How do you grip a protein surface that is part grease and part hydrogen-bonding groups? This site offers hydrophobic side chains on strands, a short helix bearing hydroxyls, and loops with backbone to pair with. A binder must cover the first without leaving the polar groups buried and unpartnered.

The target is a Fervidolysin-like N-terminal prodomain domain-containing protein from the Parcubacteria group, possibly just one domain of it: MEQAEFAPGTVIVMLKPDASNEEFKRYLGGDGLSIINYLSTLGTYLIRVPDGEEIRWVKIFGSRPNVRAASVTHRIGIV

The starting binder is an antibody Fv: VH: EVQLLESGGGLVQPGGSLRLSCAASGFTGDFYLESWVRQAPGKGLEWVSTIYAGGDYTYDAESVKGRFTISRDNSKNTLYLQMNSLRAEDTAVYYCAKYTAVVDSSGGLELFAPWGQGTLVTVSS VL: QSALTQPRSVSGSPGQSVTISCTGTRSNIGGGDAVSWYQQHPGKAPKVIIYDDSKRPSGVPDRFSGSKSGNTASLTISGLQAEDEADYYCSAHKSGKFLFGGGTKVTVL

Co-folded model of the target and the binder:
Amino acid sequence: MEQAEFAPGTVIVMLKPDASNEEFKRYLGGDGLSIINYLSTLGTYLIRVPDGEEIRWVKIFGSRPNVRAASVTHRIGIV
Amino acid sequence: EVQLLESGGGLVQPGGSLRLSCAASGFTGDFYLESWVRQAPGKGLEWVSTIYAGGDYTYDAESVKGRFTISRDNSKNTLYLQMNSLRAEDTAVYYCAKYTAVVDSSGGLELFAPWGQGTLVTVSS
Amino acid sequence: QSALTQPRSVSGSPGQSVTISCTGTRSNIGGGDAVSWYQQHPGKAPKVIIYDDSKRPSGVPDRFSGSKSGNTASLTISGLQAEDEADYYCSAHKSGKFLFGGGTKVTVL
Repeated sequence: MEQAEFAPGTVIVMLKPDASNEEFKRYLGGDGLSIINYLSTLGTYLIRVPDGEEIRWVKIFGSRPNVRAASVTHRIGIV
Repeated sequence: EVQLLESGGGLVQPGGSLRLSCAASGFTGDFYLESWVRQAPGKGLEWVSTIYAGGDYTYDAESVKGRFTISRDNSKNTLYLQMNSLRAEDTAVYYCAKYTAVVDSSGGLELFAPWGQGTLVTVSS
Repeated sequence: QSALTQPRSVSGSPGQSVTISCTGTRSNIGGGDAVSWYQQHPGKAPKVIIYDDSKRPSGVPDRFSGSKSGNTASLTISGLQAEDEADYYCSAHKSGKFLFGGGTKVTVL
């Protein structure tokens, strides 16, 4: 099985340690995007974006004031 | 496969300094949070220090604050721990742990947190 | 003086269940800090087996389960096997700061 590179239609967004989750959710509502789930250990959201727009949204999120990091997603291979 | 390798441990006198390094291989994504955790011989795990991606946010345990400095070199994708003013109680195996998120087979977000094998620091006269 | 309290040891026979408690305070576990559990075999690095209180990383058998209520988190190992003999640590995490329990030795009789 080839190593999973990145999952289409999704991006990961980590908020800054002191950021407001409620403010971030307002950003998403204004952009018409949705949350798939949240990883509380890392303060990290999985966001649904249009297929093929992953890199574009990574750049947009990376410019937002409350966002620490944004990246495309990587799958864990099943052995 | 993903591997973390710590280096820089060794024997040092009290008051001395060491710099630990941790390099990752086999993972093409970015780690969002990286930590040093130590374990004294026969004892439990103790968190030492954490750095977030980008390097702007760091946190240190009280027992090491002012003496240890966590940092990274993004160009080399390497995590460091500068340890100064070492004491006997700093003797431990030092692990690096790096944390990120990946998508599992169900499309959900999963924690991916590899740990290295550790490097031994012995502070003794 | 670990910030989180675990029993020193627990034991069980193969096929039985054991449960390890991890008790913190209202300022950490009771305040919603994410709980993780780590397994460490002798001479090896710790490995995450539970995160976000109850989730398992891929590759961790479903006989490992985690839960959290109030100030206490629990790890349950059902269907105990010889390879489960190890030290287990709980951890509470908020904003880059980690607390660890003192560790629990699981012995398979």

Every structure and binding outcome here is computed, and none is measured. Numbering runs sequentially along each chain. Antibody residues are marked heavy-chain or light-chain, and unmarked residues belong to the target. Each design adds mutations to the working design, the best one so far.

How do heavy-chain V103Y and light-chain D52L affect recognition of the target?

Result: Predicted recognition suffers. Heavy-chain V103, in CDR-H3, rests against L46 and T73 and pairs its backbone with H74 and I76. Light-chain D52, in CDR-L2, hydrogen bonds to S40 and T41 on the helix. The mutant has no reliable pose, but tyrosine may crowd the first spot, and leucine's side chain cannot hydrogen bond at the second.

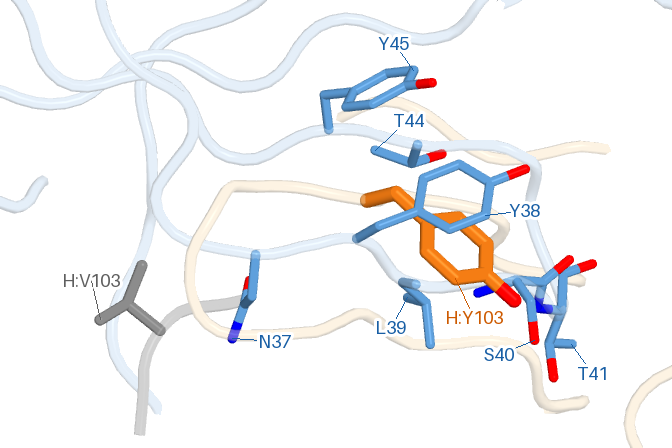
Heavy-chain V103Y overlaid on the earlier pose near target N37 to T41, with the old side chain gray, the new one orange and the target blue. Each close-up shows one of several predicted models, with close polar atoms joined by dashes; some don't hold up in repeat predictions, and the text doesn't count them.

What outcome is expected from heavy-chain Y32E and V102Q?

Result: Binding is likely much impaired. Heavy-chain Y32, in CDR-H1, covers I12, M14 and A69 and hydrogen bonds to S71, while heavy-chain V102 leans on I76. No convincing complex emerges, plausibly because both mutations put polar groups against greasy surface.

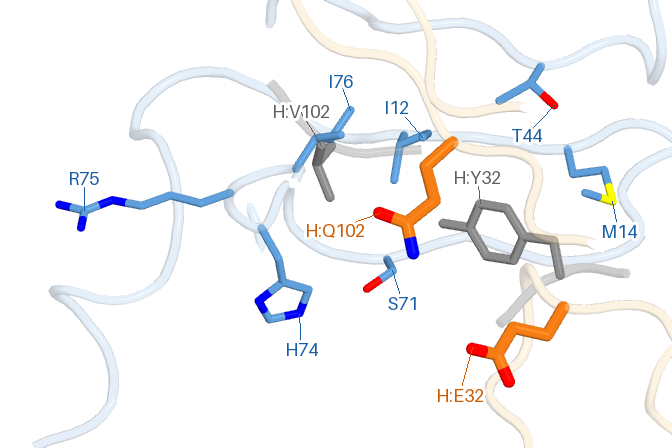
Heavy-chain Y32E and V102Q with target I12, M14, S71 and I76.

Briefly, what do heavy-chain G108T and light-chain K55R do for binding?

Result: They improve it in the prediction. Heavy-chain G108 only grazes N37 and L46, whereas threonine has a side chain to settle against N37. Light-chain R55 brushes N37 as well as Y38, which the lysine already skims, and heavy-chain Y52 gains contact with R68. Snugger packing may explain the gain, though neither mutation is tested alone. Both enter the working design.

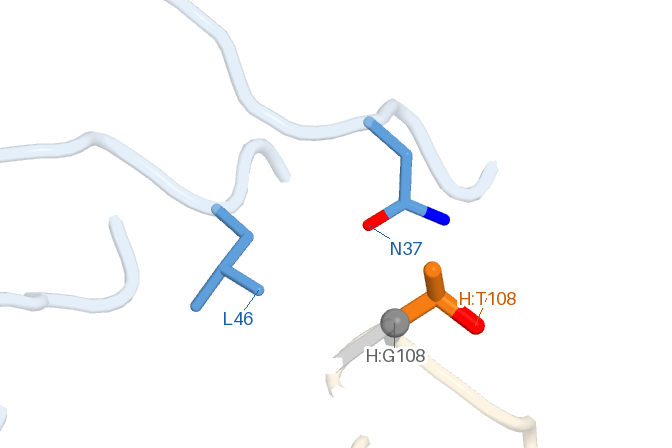
Heavy-chain G108T beside target N37 and L46.

Are heavy-chain Y57W and L109Q, with light-chain R55K, good or bad news?

Result: Bad news, as predicted binding falls sharply. Heavy-chain L109 nestles among I12, L39, T44, Y45 and L46, a largely hydrophobic setting that probably suits glutamine poorly. Heavy-chain Y57 lies against P17 and R68, and light-chain R55 is peripheral. Without a dependable new pose, the blame cannot be divided.

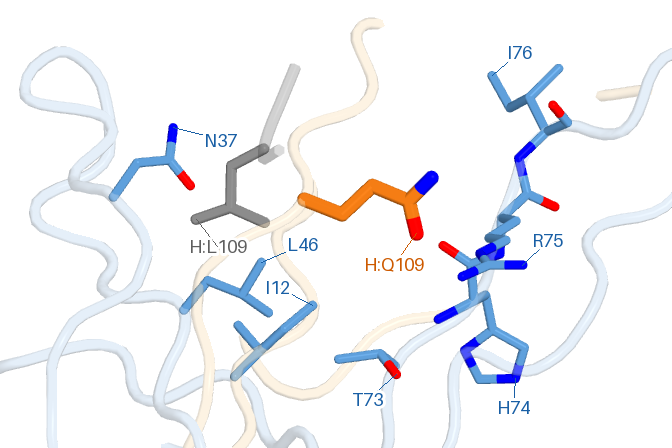
Heavy-chain L109Q laid onto the earlier pose, near target I12, N37 and L46.

What happens to recognition with heavy-chain Y52E and V102W?

Result: Modelled recognition suffers badly, and the binder's placement becomes uncertain. Heavy-chain Y52, in CDR-H2, spreads its ring over M14, P17 and R68. Glutamate might pair with the arginine but would replace little of that surface, and tryptophan may be an awkward substitute for valine beside I76.

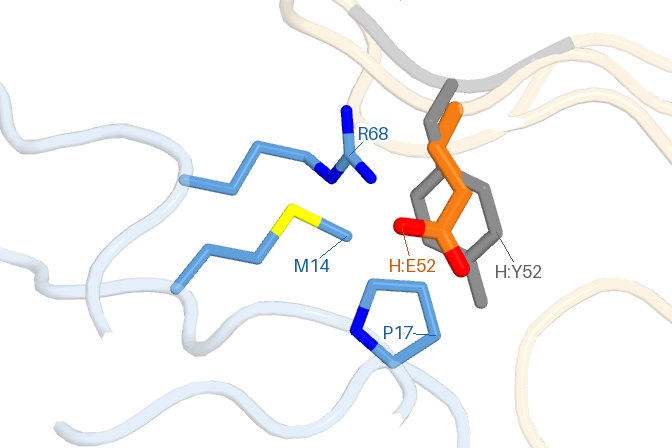
Heavy-chain Y52E on the earlier pose, with target M14, P17 and R68.

How should heavy-chain A101V and L109V compare with the working design?

Result: They are likely far worse, and give no trustworthy pose. Heavy-chain A101 sits just within reach of I12, L39, L42 and T44, where a branched side chain may not fit. Valine at heavy-chain 109 stays hydrophobic but is shorter than leucine, so reach may matter there too.

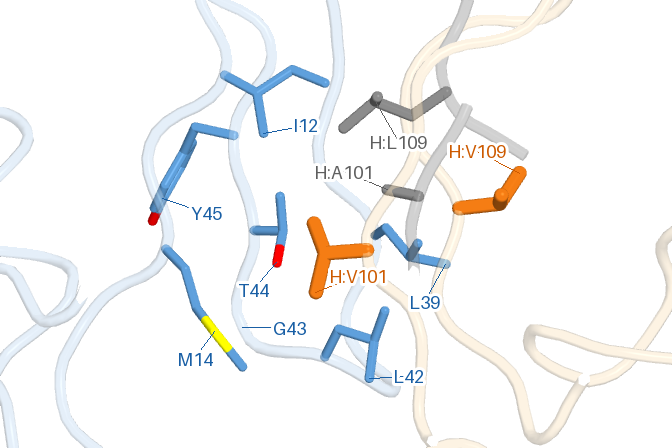
Heavy-chain L109V and A101V on the earlier pose, among target I12, L39, L42 and T44.

In short, what of heavy-chain Y52F and Y57Q plus light-chain Y51K?

Result: They severely impair predicted binding. The heavy-chain tyrosines share P17 and R68, and light-chain Y51, a framework residue, contacts L39. Phenylalanine keeps its ring, so the swaps to flexible polar side chains are the likelier culprits, though the model settles on no pose to check.

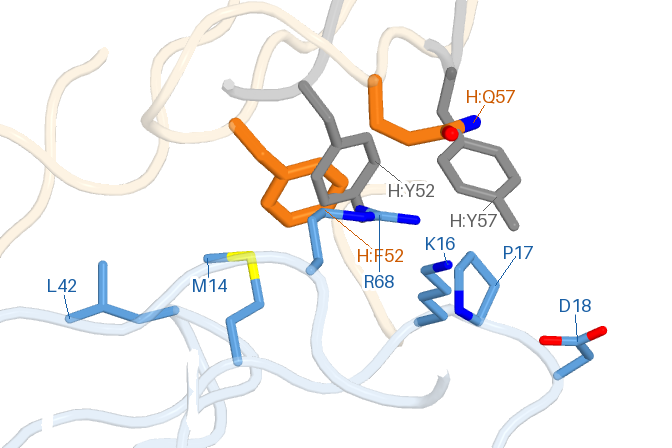
Heavy-chain Y52F and Y57Q with target M14, P17 and R68.

Is there good or bad news in heavy-chain V103S and light-chain Y51R?

Result: Bad news, with a steep computed loss and no credible arrangement of the partners. Serine could keep the backbone pairing of heavy-chain V103 but offers L46 less hydrophobic surface. Arginine replaces the ring beside L39 with a charge, which may also be costly.

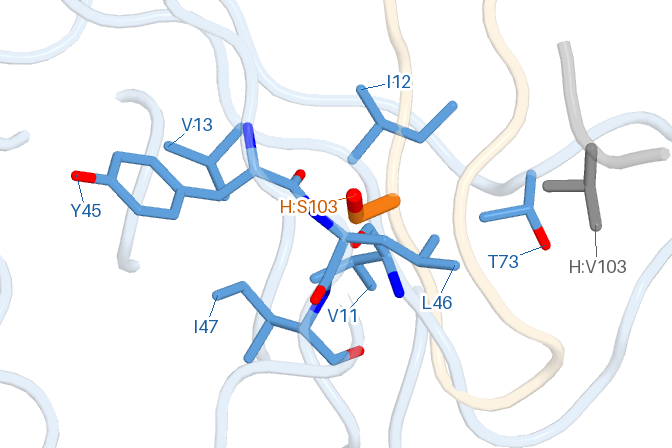
Heavy-chain V103S on the earlier pose, near target L46 and T73.

How well is the target recognised after heavy-chain Y32N and light-chain S95D?

Result: Far less well, the prediction says. Asparagine is probably too small and polar to replace the ring over I12 and M14. Light-chain S95, in CDR-L3, hydrogen bonds to the backbone of P17, whose carbonyl needs a donor that charged aspartate lacks. The new contacts cannot be read with confidence.

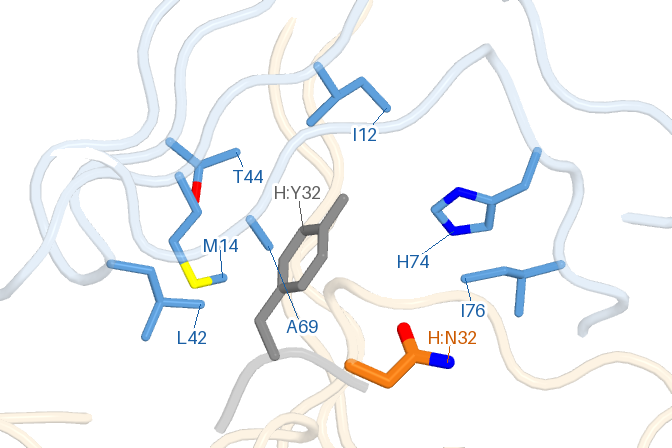
Heavy-chain Y32N with target I12, M14 and A69.

What is the forecast for heavy-chain V102L and light-chain D52S?

Result: Binding is likely much impaired. Leucine changes the shape presented to I76, and serine shortens and neutralises the side chain facing S40 and T41. With no firm pose, the contacts do not explain so large a drop.

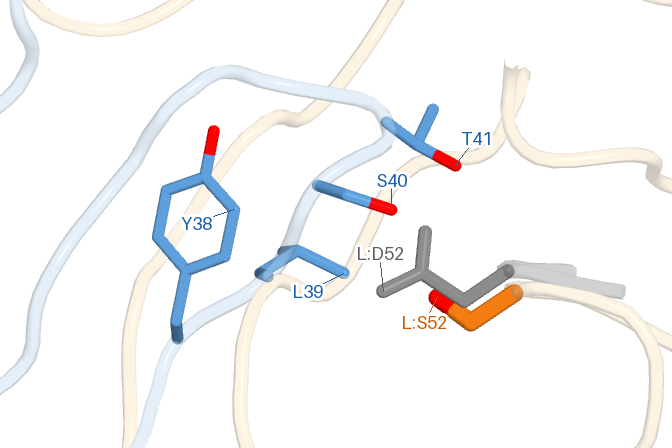
Light-chain D52S on the earlier pose, beside target Y38, L39, S40 and T41.

Briefly, how does binding fare with heavy-chain L33W and light-chain D52S?

Result: It is predicted to improve greatly. Tryptophan keeps leucine's contact with L42 and adds a hydrogen bond to the T41 backbone. Light-chain S52 gives up packing against L39 and S40 but still hydrogen bonds to S40 and T41. CDR-H1 also rearranges: heavy-chain Y32 leaves I12, M14 and S71, and heavy-chain F31 moves onto I12, M14 and A69.

The same serine appears in the preceding design, so its partner mutation evidently matters. Both mutations carry forward.

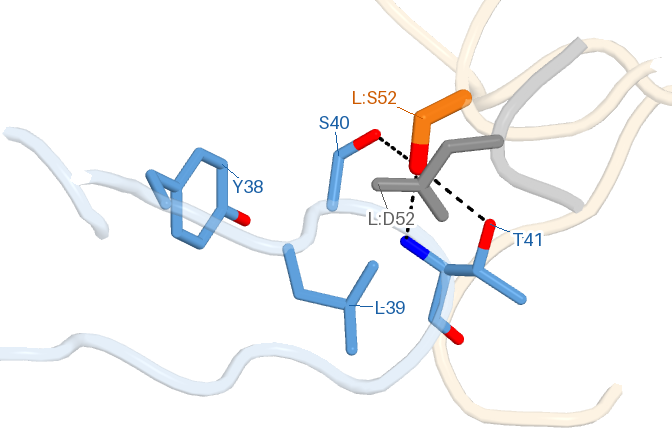
Light-chain D52S with target Y38, L39, S40 and T41.

Do heavy-chain G29A and A53T bring good or bad news?

Result: Bad news, since modelled binding drops a long way. Heavy-chain G29 lightly touches I78 and V79, but alanine makes no lasting contact. Heavy-chain A53 hydrogen bonds through its backbone to R68, which threonine merely grazes. The bond from heavy-chain W33 to T41 also goes, suggesting that small additions can shift these loops.

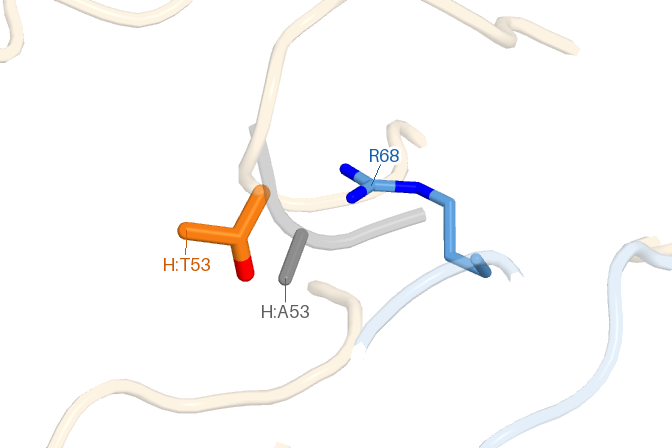
Heavy-chain A53T beside target R68.

How does recognition respond to heavy-chain G29A with light-chain S95I?

Result: Predicted recognition suffers heavily. Isoleucine still touches P17 but loses serine's hydrogen bond to its backbone. Alanine again loses touch with the target, and heavy-chain W33 again loses its bond to T41. Heavy-chain V102 slides from I78 to I76, and heavy-chain V103 unpairs from G77. The shared mutation hints that CDR-H1 needs glycine's flexibility, though it is never isolated.

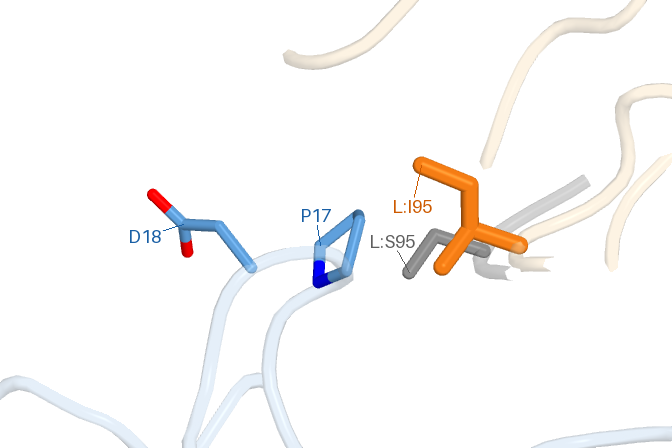
Light-chain S95I with target P17 and D18.

What should we expect from heavy-chain W33H and F112E with light-chain S52D?

Result: Binding is likely improved. Histidine, like tryptophan, has a ring NH to donate, and it preserves both the T41 bond and the L42 contact. The restored light-chain aspartate regains packing against L39 and S40 and bonds to the backbone and side chains of S40 and T41, while light-chain Y51 leaves L39. Heavy-chain 112 has no stable target contact before or after, so any effect is presumably indirect. All three are kept, with the credit unassigned.

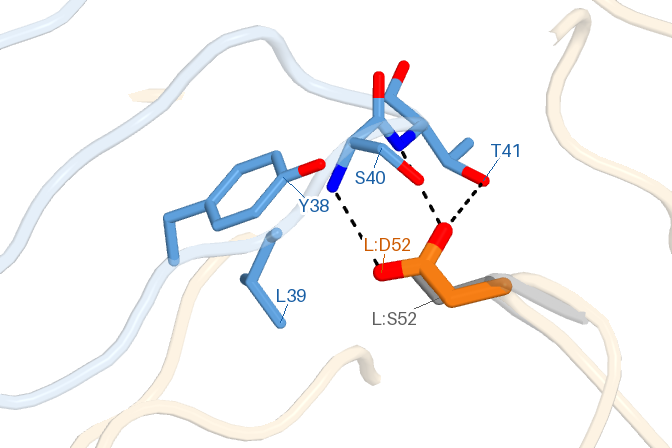
Light-chain S52D with target Y38, L39, S40 and T41.

What do heavy-chain H33L and Y59F do to binding?

Result: Little, according to the prediction. Leucine keeps the L42 contact but loses the T41 bond, and phenylalanine meets P17 just as tyrosine does. That bond therefore seems dispensable here, unless the mutations offset each other. The working design stands.

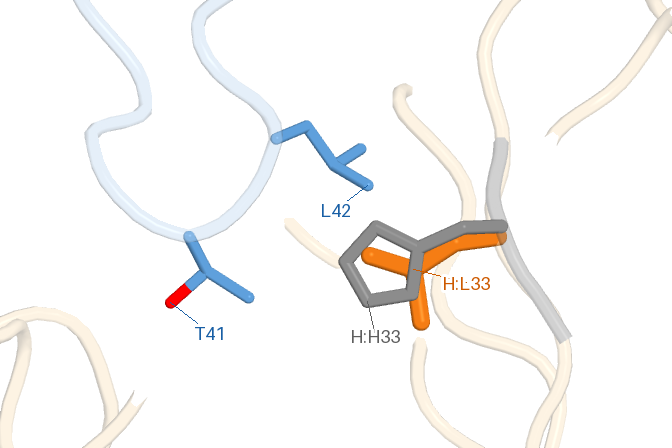
Heavy-chain H33L beside target T41 and L42.

The best design overall carries heavy-chain L33H, G108T and F112E and light-chain K55R. It has a confidently modelled interface and is predicted to bind far better than the start: VH: EVQLLESGGGLVQPGGSLRLSCAASGFTGDFYHESWVRQAPGKGLEWVSTIYAGGDYTYDAESVKGRFTISRDNSKNTLYLQMNSLRAEDTAVYYCAKYTAVVDSSGTLELEAPWGQGTLVTVSS VL: QSALTQPRSVSGSPGQSVTISCTGTRSNIGGGDAVSWYQQHPGKAPKVIIYDDSRRPSGVPDRFSGSKSGNTASLTISGLQAEDEADYYCSAHKSGKFLFGGGTKVTVL

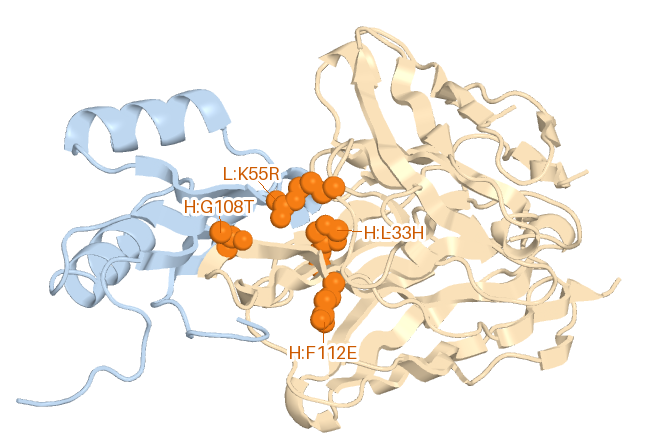
The final complex, with the target pale blue, the binder pale orange and side chains that differ from the start as orange spheres.

So what does this target want? Bearing in mind that mutations always come in groups, the predictions favor hydrophobic cover for its strands: leucine at heavy-chain 109 against I12, L39 and L46, and an aromatic ring over I12 and M14, finally supplied by heavy-chain F31. They also favor rings at heavy-chain 52, 57 and 59 around P17, and compact residues at heavy-chain 101 to 103, where CDR-H3 pairs with the backbone of G77 and V79.

At the helix, they favor aspartate or serine at light-chain 52 to hydrogen bond with S40 and T41, and a side chain at heavy-chain 33 that covers L42, whether histidine, tryptophan or leucine. Serine at light-chain 95 suits the P17 backbone. The predictions argue against putting polar or charged groups on the greasy patches, resizing the closely fitted CDR-H3 valines and leucine, or adding bulk at heavy-chain G29 and A53.